User: The target is a DUF742 domain-containing protein from Streptomyces.

Target sequence: MFCEHCGDTNGEETGIDHDERDCPWDAVDGTPIEIAPEDLAEIAQARAEGSPAQSAAVHLLVQHGHWIARLAERPGLLLIGYDEGKPEPYGIDWPMVAALLAAKGLVGSSGELGILAIAASLADSTVPVRLGDAVSSLDASNLDLVLKAIAQANGRTHPATS

Starting minibinder: SIIKKDINELAYYGKKIFIDNQKPEDLKELKKAVEKIKDSKEYKELEKALENVVESAEKLYEKIKKKGKGKFIDQKNFSKNFLKLVLVEKKISQ

Folding the sequences together gives this model.
Amino acid sequence: MFCEHCGDTNGEETGIDHDERDCPWDAVDGTPIEIAPEDLAEIAQARAEGSPAQSAAVHLLVQHGHWIARLAERPGLLLIGYDEGKPEPYGIDWPMVAALLAAKGLVGSSGELGILAIAASLADSTVPVRLGDAVSSLDASNLDLVLKAIAQANGRTHPATS
Amino acid sequence: SIIKKDINELAYYGKKIFIDNQKPEDLKELKKAVEKIKDSKEYKELEKALENVVESAEKLYEKIKKKGKGKFIDQKNFSKNFLKLVLVEKKISQ
Repeated sequence: MFCEHCGDTNGEETGIDHDERDCPWDAVDGTPIEIAPEDLAEIAQARAEGSPAQSAAVHLLVQHGHWIARLAERPGLLLIGYDEGKPEPYGIDWPMVAALLAAKGLVGSSGELGILAIAASLADSTVPVRLGDAVSSLDASNLDLVLKAIAQANGRTHPATS
Repeated sequence: SIIKKDINELAYYGKKIFIDNQKPEDLKELKKAVEKIKDSKEYKELEKALENVVESAEKLYEKIKKKGKGKFIDQKNFSKNFLKLVLVEKKISQ
């Protein structure tokens, strides 16, 4: 089978023959957890409040425009809380995102994967990134987004104003 | 590789603990997956990372079992330990 979530063919990369309904990285068995991308962005931004680095990570993904919608489709990459016994998303699980990046469990262009790797490392200090690899395939527009995110993580929005 | 399959199986059962609402079978299956890895030659290098994954999964299961009575369930310890396991496995495979 081919998995449209992780790109694995006949279990060659994951060791588990599956399609996207049974992707081992999604853990989707049993509970339908749905969130609109706009709502995930809002929740992730609210959770980032008080952390310039985490706020920068969320802004980077929002401005890049690719990953928020894909994360919203994958509850295994979300922080799940319980409100009166009902599971609800309350943020992005950045270490799990990084784990799937490292295991090649996410499908994207090299530039898209680089953006996500930088965002995850900004959001969580325990998440490493090979910075040279992540930036090497960014076009000028995406590089500008990354530079702005780095400045924001430092508590700045523009070098001339700080 | 065979060890990569076993680690992916750990991710599958570990994530089900978050989502399947405290089924004791999920923790049991995670521990079975660890037992499969114990027979591999790579186990000695993975042992500490696997112990940390199992310990954090046990703690997560206990927190979820209380149904999170107005609390967010701290999933990050499991996810961080799982990331470390993946990184160690990648290093061994190189």

Model: Every structure and binding outcome discussed here is computed rather than measured.

User: What happens to affinity when p.Lys5Arg, p.Tyr12Phe, p.Gly68Lys and p.Phe78His enter the binder? The original residues touch target Gly15, Pro24, Tyr82 (faintly) and Met96, respectively.

Model: Predicted affinity falls sharply, and no reliable pose emerges. Polar histidine may suit the greasy Met96 poorly, though any of the mutations could contribute. The starting design remains the current lead.

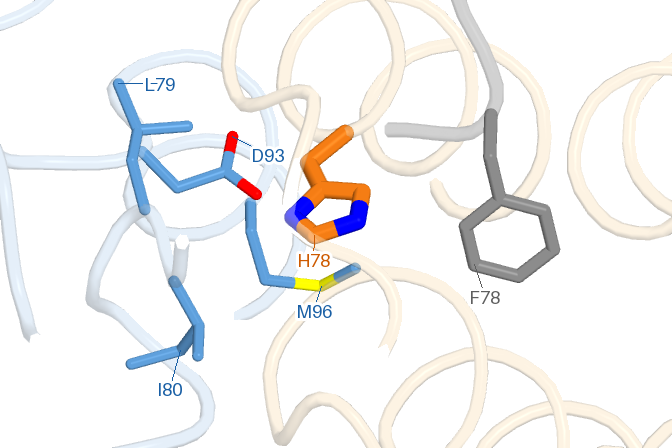
Binder p.Phe78His overlaid on the lead's pose near target Met96, with the old side chain gray, the new orange and target residues blue. Here and below, any dashes link polar atoms that lie close in one sampled model; a bond that most other predictions lack is treated as absent in the text.

User: Are p.Lys4Arg, p.Tyr12Val, p.Lys16Arg and p.Phe82Val a help, a hindrance or neither? Lys4 and Lys16 form salt bridges with target Glu13 and Asp29, Tyr12 meets target Pro24, and Phe82 covers target Trp25, Met96 and Ala99.

Model: Neither, really, by prediction, so the lead stays. The pose shifts: Arg4 pairs with target Glu12, Val12 gains target Thr14, Ile16 and Trp25, and Arg16 hydrogen-bonds to the target backbone at Pro24 and Asp26. Val82 keeps only Met96, so gains may offset losses.

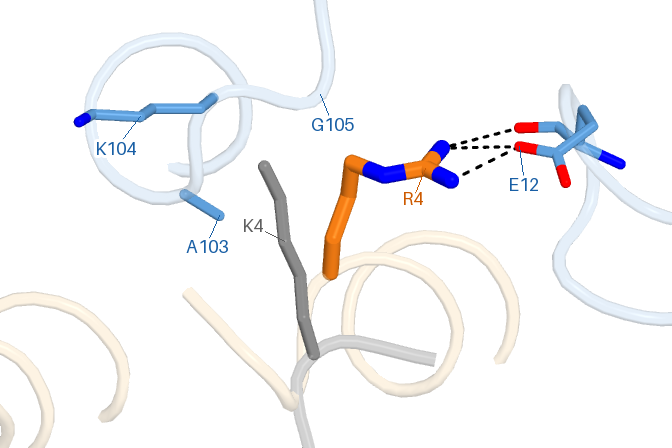
Binder p.Lys4Arg in the new pose, near target Glu12, Lys104 and Gly105.

User: Rate p.Ala11Phe, p.Ile64Trp and p.Phe82Tyr. Ala11 and Phe82 share target Trp25, while Ile64 has no stable target contact.

Model: Very harmful, most likely, with no dependable pose predicted. Larger side chains may crowd Trp25, or tryptophan may disturb the binder's own helix packing.

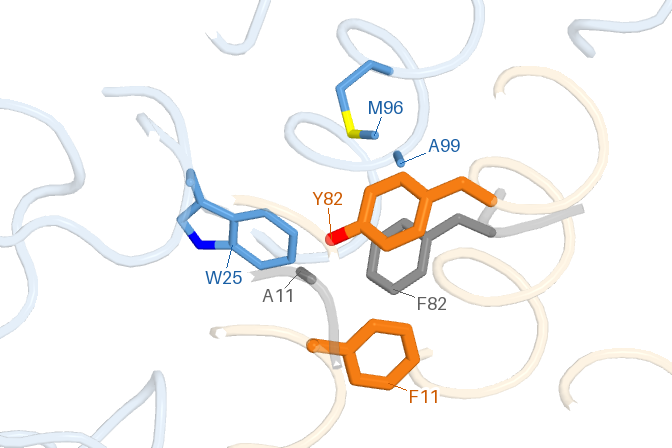
Binder p.Phe82Tyr and p.Ala11Phe overlaid near target Trp25, Met96 and Ala99.

User: How does affinity respond to p.Ile19Lys, p.Ile64Glu and p.Lys80Arg? Ile19 nestles against target Ala27, Ile33 and Pro75, Ile64 is off the interface, and Lys80 meets target Pro95 and Thr126.

Model: It is predicted to fall steeply, leaving the binder's placement uncertain. One plausible cost is putting lysine's charge into a nonpolar patch.

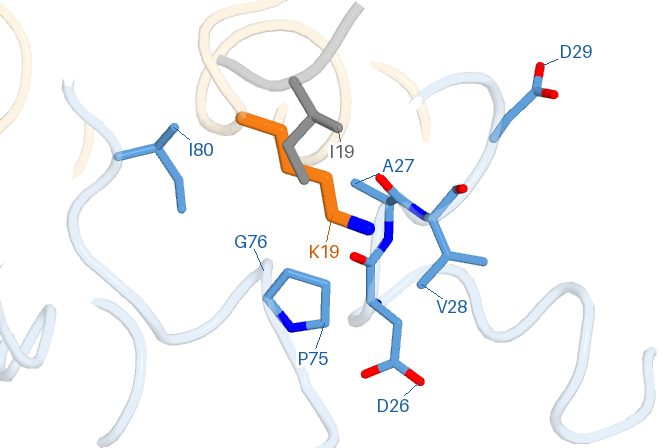
Binder p.Ile19Lys overlaid near target Ala27, Pro75 and Ile80.

User: What is your verdict on p.Lys5Thr, p.Ile73Lys and p.Lys76Thr? Lys5 touches target Gly15, Ile73 has no regular partner, and Lys76 pairs with target Asp124.

Model: A large predicted hindrance. Thr5 keeps Gly15, but Thr76 only grazes target Leu79. Binder Phe18 gains target Ile80, while binder Ile19 loses target Ile33. The missing salt bridge to Asp124 may contribute.

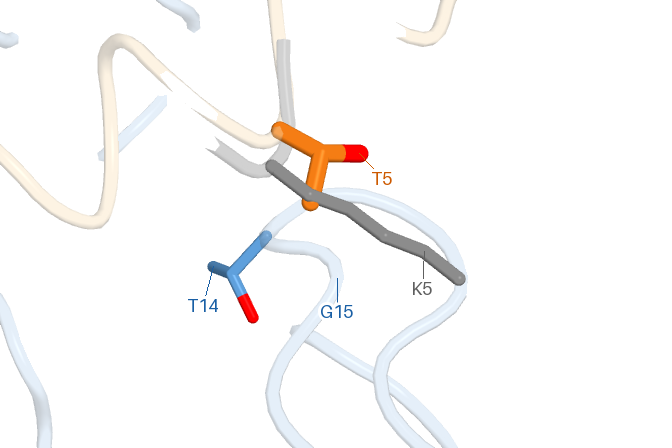
Binder p.Lys5Thr beside target Thr14 and Gly15.

User: Rate p.Ile73Val, p.Ser79Arg and p.Phe82Leu. Ile73 lacks a steady contact, Ser79 hydrogen-bonds to target Asp93 against Pro95 and Met96, and Phe82 also leans on Met96.

Model: Strongly harmful, the predictions suggest, and no pose is trustworthy. Arginine may be too long for the snug site that serine occupies.

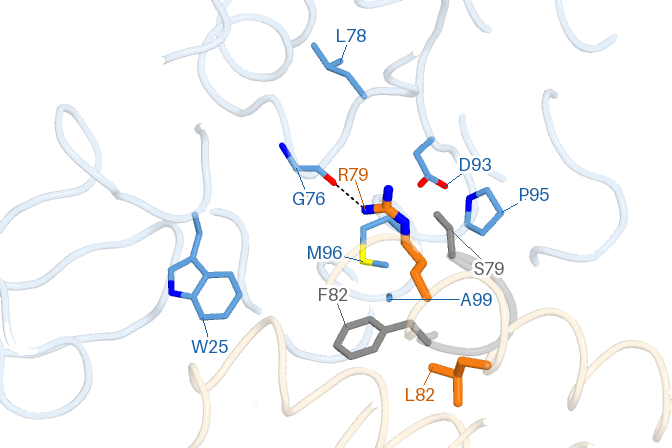
Binder p.Ser79Arg and p.Phe82Leu near target Asp93, Pro95 and Met96.

User: What happens with p.Lys5Glu, p.Lys15Ala, p.Asn21His and p.Val86Leu? Lys5 meets target Gly15, Lys15 lies on target Gly76 and Met96, Asn21 brushes target Tyr82, and Val86 covers target Ala102 and Ala103.

Model: Computed affinity drops greatly. The binder sits differently: Glu5 and His21 have no lasting contacts, Ala15 skims target Leu100, and Leu86 meets target Ala99 and Ala102. Shortening Lys15 may remove an anchor.

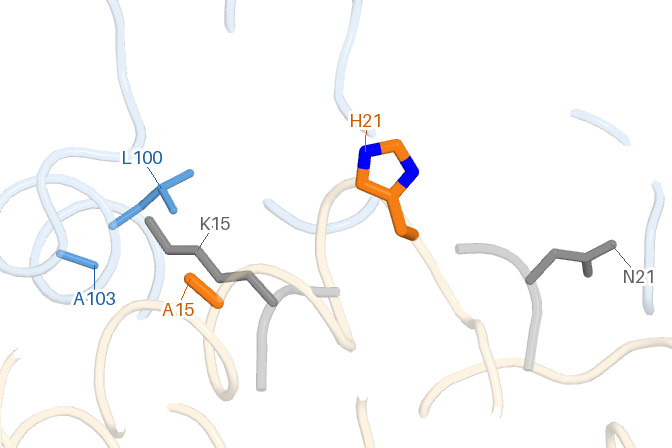
Binder p.Lys15Ala and p.Asn21His in the new pose, with target Leu100 and Ala103.

User: Do p.Ile19Val, p.Asp20Ser and p.Phe78Lys help or hinder? Ile19 fills the patch around target Ile33, Asp20 sits near the like-charged target Asp29, and Phe78 touches target Met96.

Model: They are predicted to hinder severely, with no convincing pose. Any relief of charge repulsion seems outweighed, perhaps by lost hydrophobic packing at binder positions 19 and 78.

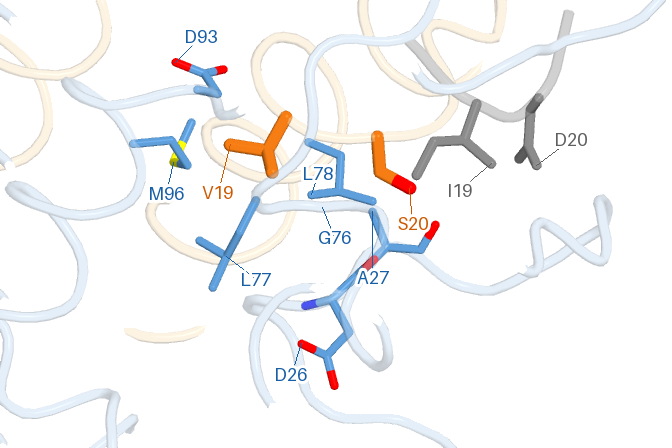
Binder p.Ile19Val and p.Asp20Ser overlaid near target Asp26, Ala27 and Gly76.

User: Rate p.Tyr12Val, p.Gln75Phe and p.Leu83Trp. Tyr12 meets target Pro24, Gln75 touches target Leu79 and hydrogen-bonds to Ile80's backbone, and Leu83 covers target Ala98, Ala99 and Val127.

Model: Very harmful, most likely, and the modelled placement is unreliable. Phenylalanine cannot make glutamine's hydrogen bond, and tryptophan may overfill its site.

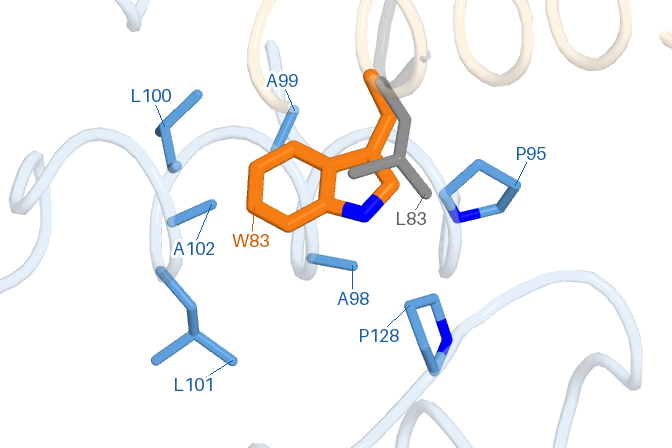
Binder p.Leu83Trp overlaid near target Pro95, Ala98 and Ala99.

User: What do p.Lys4Leu, p.Lys15Phe, p.Lys80Tyr and p.Phe82Tyr do to affinity? Lys4 pairs with target Glu13, Lys15 and Phe82 share target Met96, and Lys80 meets target Pro95 and Thr126.

Model: Expected affinity falls a long way, without a credible pose. Leucine cannot keep the salt bridge, and extra aromatic bulk may crowd the interface.

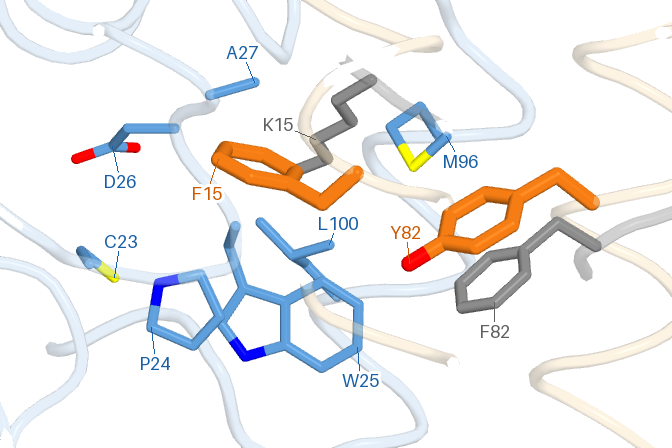
Binder p.Lys15Phe and p.Phe82Tyr overlaid near target Trp25, Met96 and Leu100.

User: Your verdict on p.Asn8Leu, p.Glu29Arg and p.Phe72Tyr? Asn8 touches target Thr14, Glu29 is off the interface, and Phe72 rests on target Gly81 and Tyr90.

Model: A predicted help, and this variant becomes the current lead. Leu8 keeps Thr14, Tyr72 keeps Tyr90, and Arg29 stays unengaged. Binder Gly70 and Lys71 gain backbone-to-backbone hydrogen bonds with target Tyr82, which binder Ile73 now touches, although Ile19 loses target Ile33. Securing the loop against this target strand may explain the gain, but no single mutation can take credit.

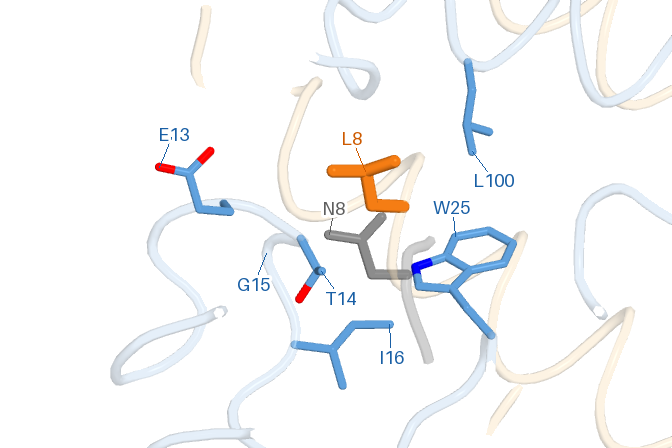
Binder p.Asn8Leu near target Thr14, Trp25 and Leu100.

User: Rate p.Leu8Phe, p.Asp20Gln and p.Phe82Leu on that lead. Leu8 touches target Thr14, Asp20 abuts target Asp29, and Phe82 covers target Met96 and Ala99.

Model: Harmful, according to the predictions. Yet Phe8 adds target Glu13, Trp25, Leu100 and Gly105, Gln20 hydrogen-bonds to Asp29's backbone, and Leu82 keeps its partners. The contacts do not explain the decline.

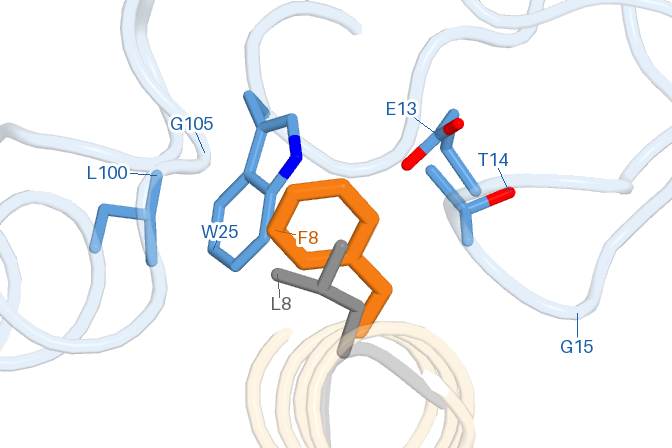
Binder p.Leu8Phe among target Glu13, Thr14, Trp25 and Leu100.

User: What happens to affinity with p.Ala11Gly, p.Phe18Ile and p.Gln75His? In the current lead, Ala11 grazes target Met96, Phe18 grazes target Ile80, and Gln75 rests on target Leu79.

Model: Predicted affinity rises, and these mutations carry forward. Gly11 brushes target Trp25, and Ile18 has no firm contact. His75 lies against target Leu79, Ile80 and Tyr90 and restores the hydrogen bond to Ile80's backbone. A ring that both packs and bonds may suit this strand, though its effect is not isolated.

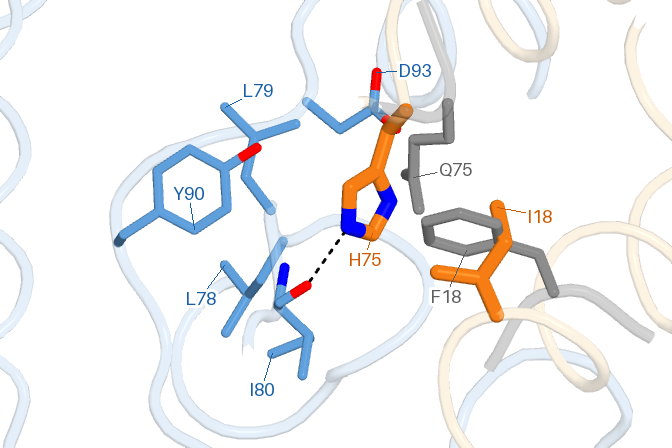
Binder p.Gln75His and p.Phe18Ile near target Leu79, Ile80 and Tyr90.

User: Help, hindrance or neither: p.Tyr12Phe, p.Lys69Ile, p.Tyr72Phe and p.Ser79Gln? Tyr12 covers target Pro24 and Trp25, Lys69 and Tyr72 meet target Tyr82 and Tyr90, respectively, and Ser79 bonds to target Asp93 beside Pro95 and Met96.

Model: A major hindrance, as modelled. Most of those contacts survive, with Phe12 adding target Ile16 and Gln79 losing Met96. However, binder Gly70 loses its backbone bond to Tyr82, and Ile73 leaves target Gly81 and Tyr82. A loosened loop may be responsible.

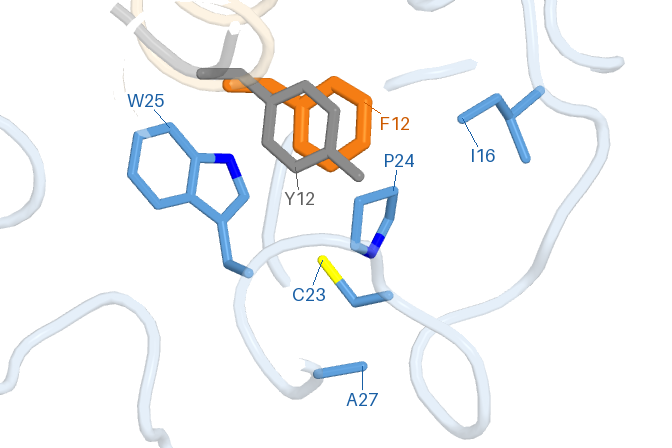
Binder p.Tyr12Phe near target Ile16, Pro24 and Trp25.

User: Rate p.Asp6Asn, p.Gly14Ala, p.Ile64Val and p.Leu83Tyr. Only Leu83 consistently touches the target, at Pro95, Ala98, Ala99 and Val127.

Model: Beneficial, most likely, and the predicted gain makes this the current lead. Tyr83 keeps all but Pro95, and the other new residues remain off the interface. Binder Ile18 gains target Ile80 and takes over from Ile19 in making a backbone hydrogen bond to target Tyr82. Ile19 regains target Ile33, while contacts with target Thr126 and Pro128 lapse. Alanine may steady the first helix, or tyrosine may adjust the fit.

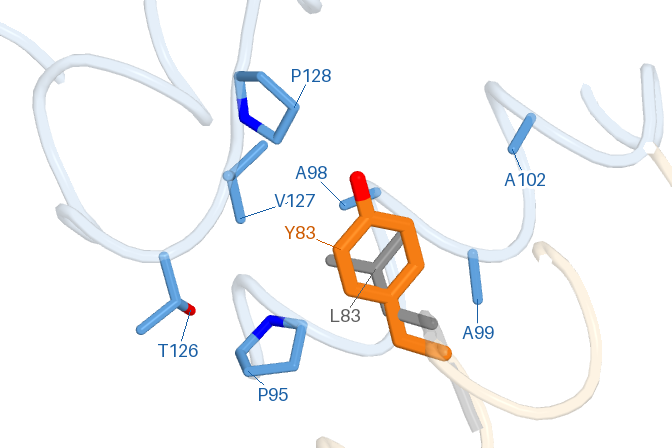
Binder p.Leu83Tyr near target Ala98, Ala99 and Val127.

User: How does affinity change with p.Lys4His, p.Lys71Asn, p.Tyr72Glu and p.His75Val? Lys4, Lys71 and His75 hydrogen-bond to the target backbone at Ala103, Tyr82 and Ile80, respectively, and Tyr72 rests on target Tyr90.

Model: It falls heavily in the predictions, with no settled pose. Valine cannot supply histidine's hydrogen bond, and glutamate probably replaces aromatic packing poorly.

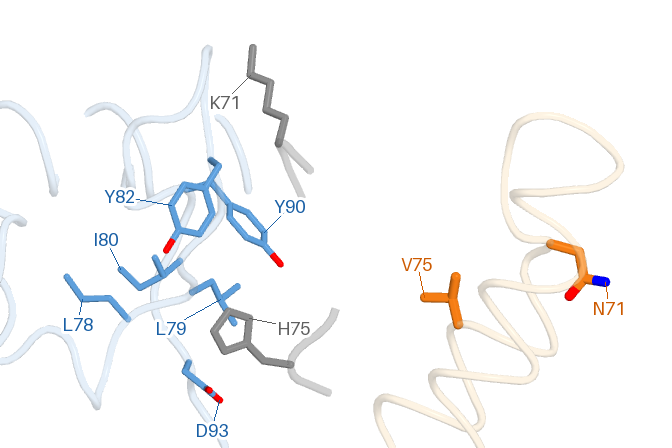
Binder p.His75Val and p.Lys71Asn overlaid near target Ile80, Tyr82 and Tyr90.

User: Which design comes out best overall?

Model: The one carrying p.Asp6Asn, p.Asn8Leu, p.Ala11Gly, p.Gly14Ala, p.Phe18Ile, p.Glu29Arg, p.Ile64Val, p.Phe72Tyr, p.Gln75His and p.Leu83Tyr. It is predicted to bind far better than the start, with a confidently modelled interface.

Final sequence: SIIKKNILELGYYAKKIIIDNQKPEDLKRLKKAVEKIKDSKEYKELEKALENVVESAEKLYEKVKKKGKGKYIDHKNFSKNFYKLVLVEKKISQ

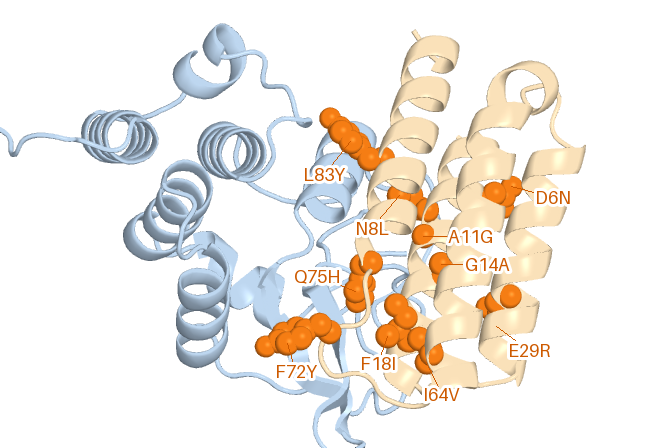
The whole final complex, with the target pale blue, the binder pale orange and side chains that differ from the start as orange spheres.

User: What does this target want from a binder?

Model: The predictions favor a binder loop, residues 69 to 73, that pairs its backbone with target Tyr82 and sets an aromatic residue at 72 against target Tyr90. Nearby, they favor hydrogen-bonding side chains: histidine at 75 for target Ile80's backbone, and a small serine at 79 for target Asp93, which also forms a salt bridge with binder Lys15.

Along the helices, they favor hydrophobic or aromatic packing: binder Leu8, Tyr12 and Phe82 around target Trp25, binder Ile18 and Ile19 on target Ile80, and binder Tyr83 and Val86 along the target's alanine-rich helix.

They lean against charges at binder positions 19, 72 and 78, extra bulk at 11, 79 and 82, nonpolar replacements at 15 and 75, and anything that loosens the loop. Because every variant combines mutations, these preferences remain inferences.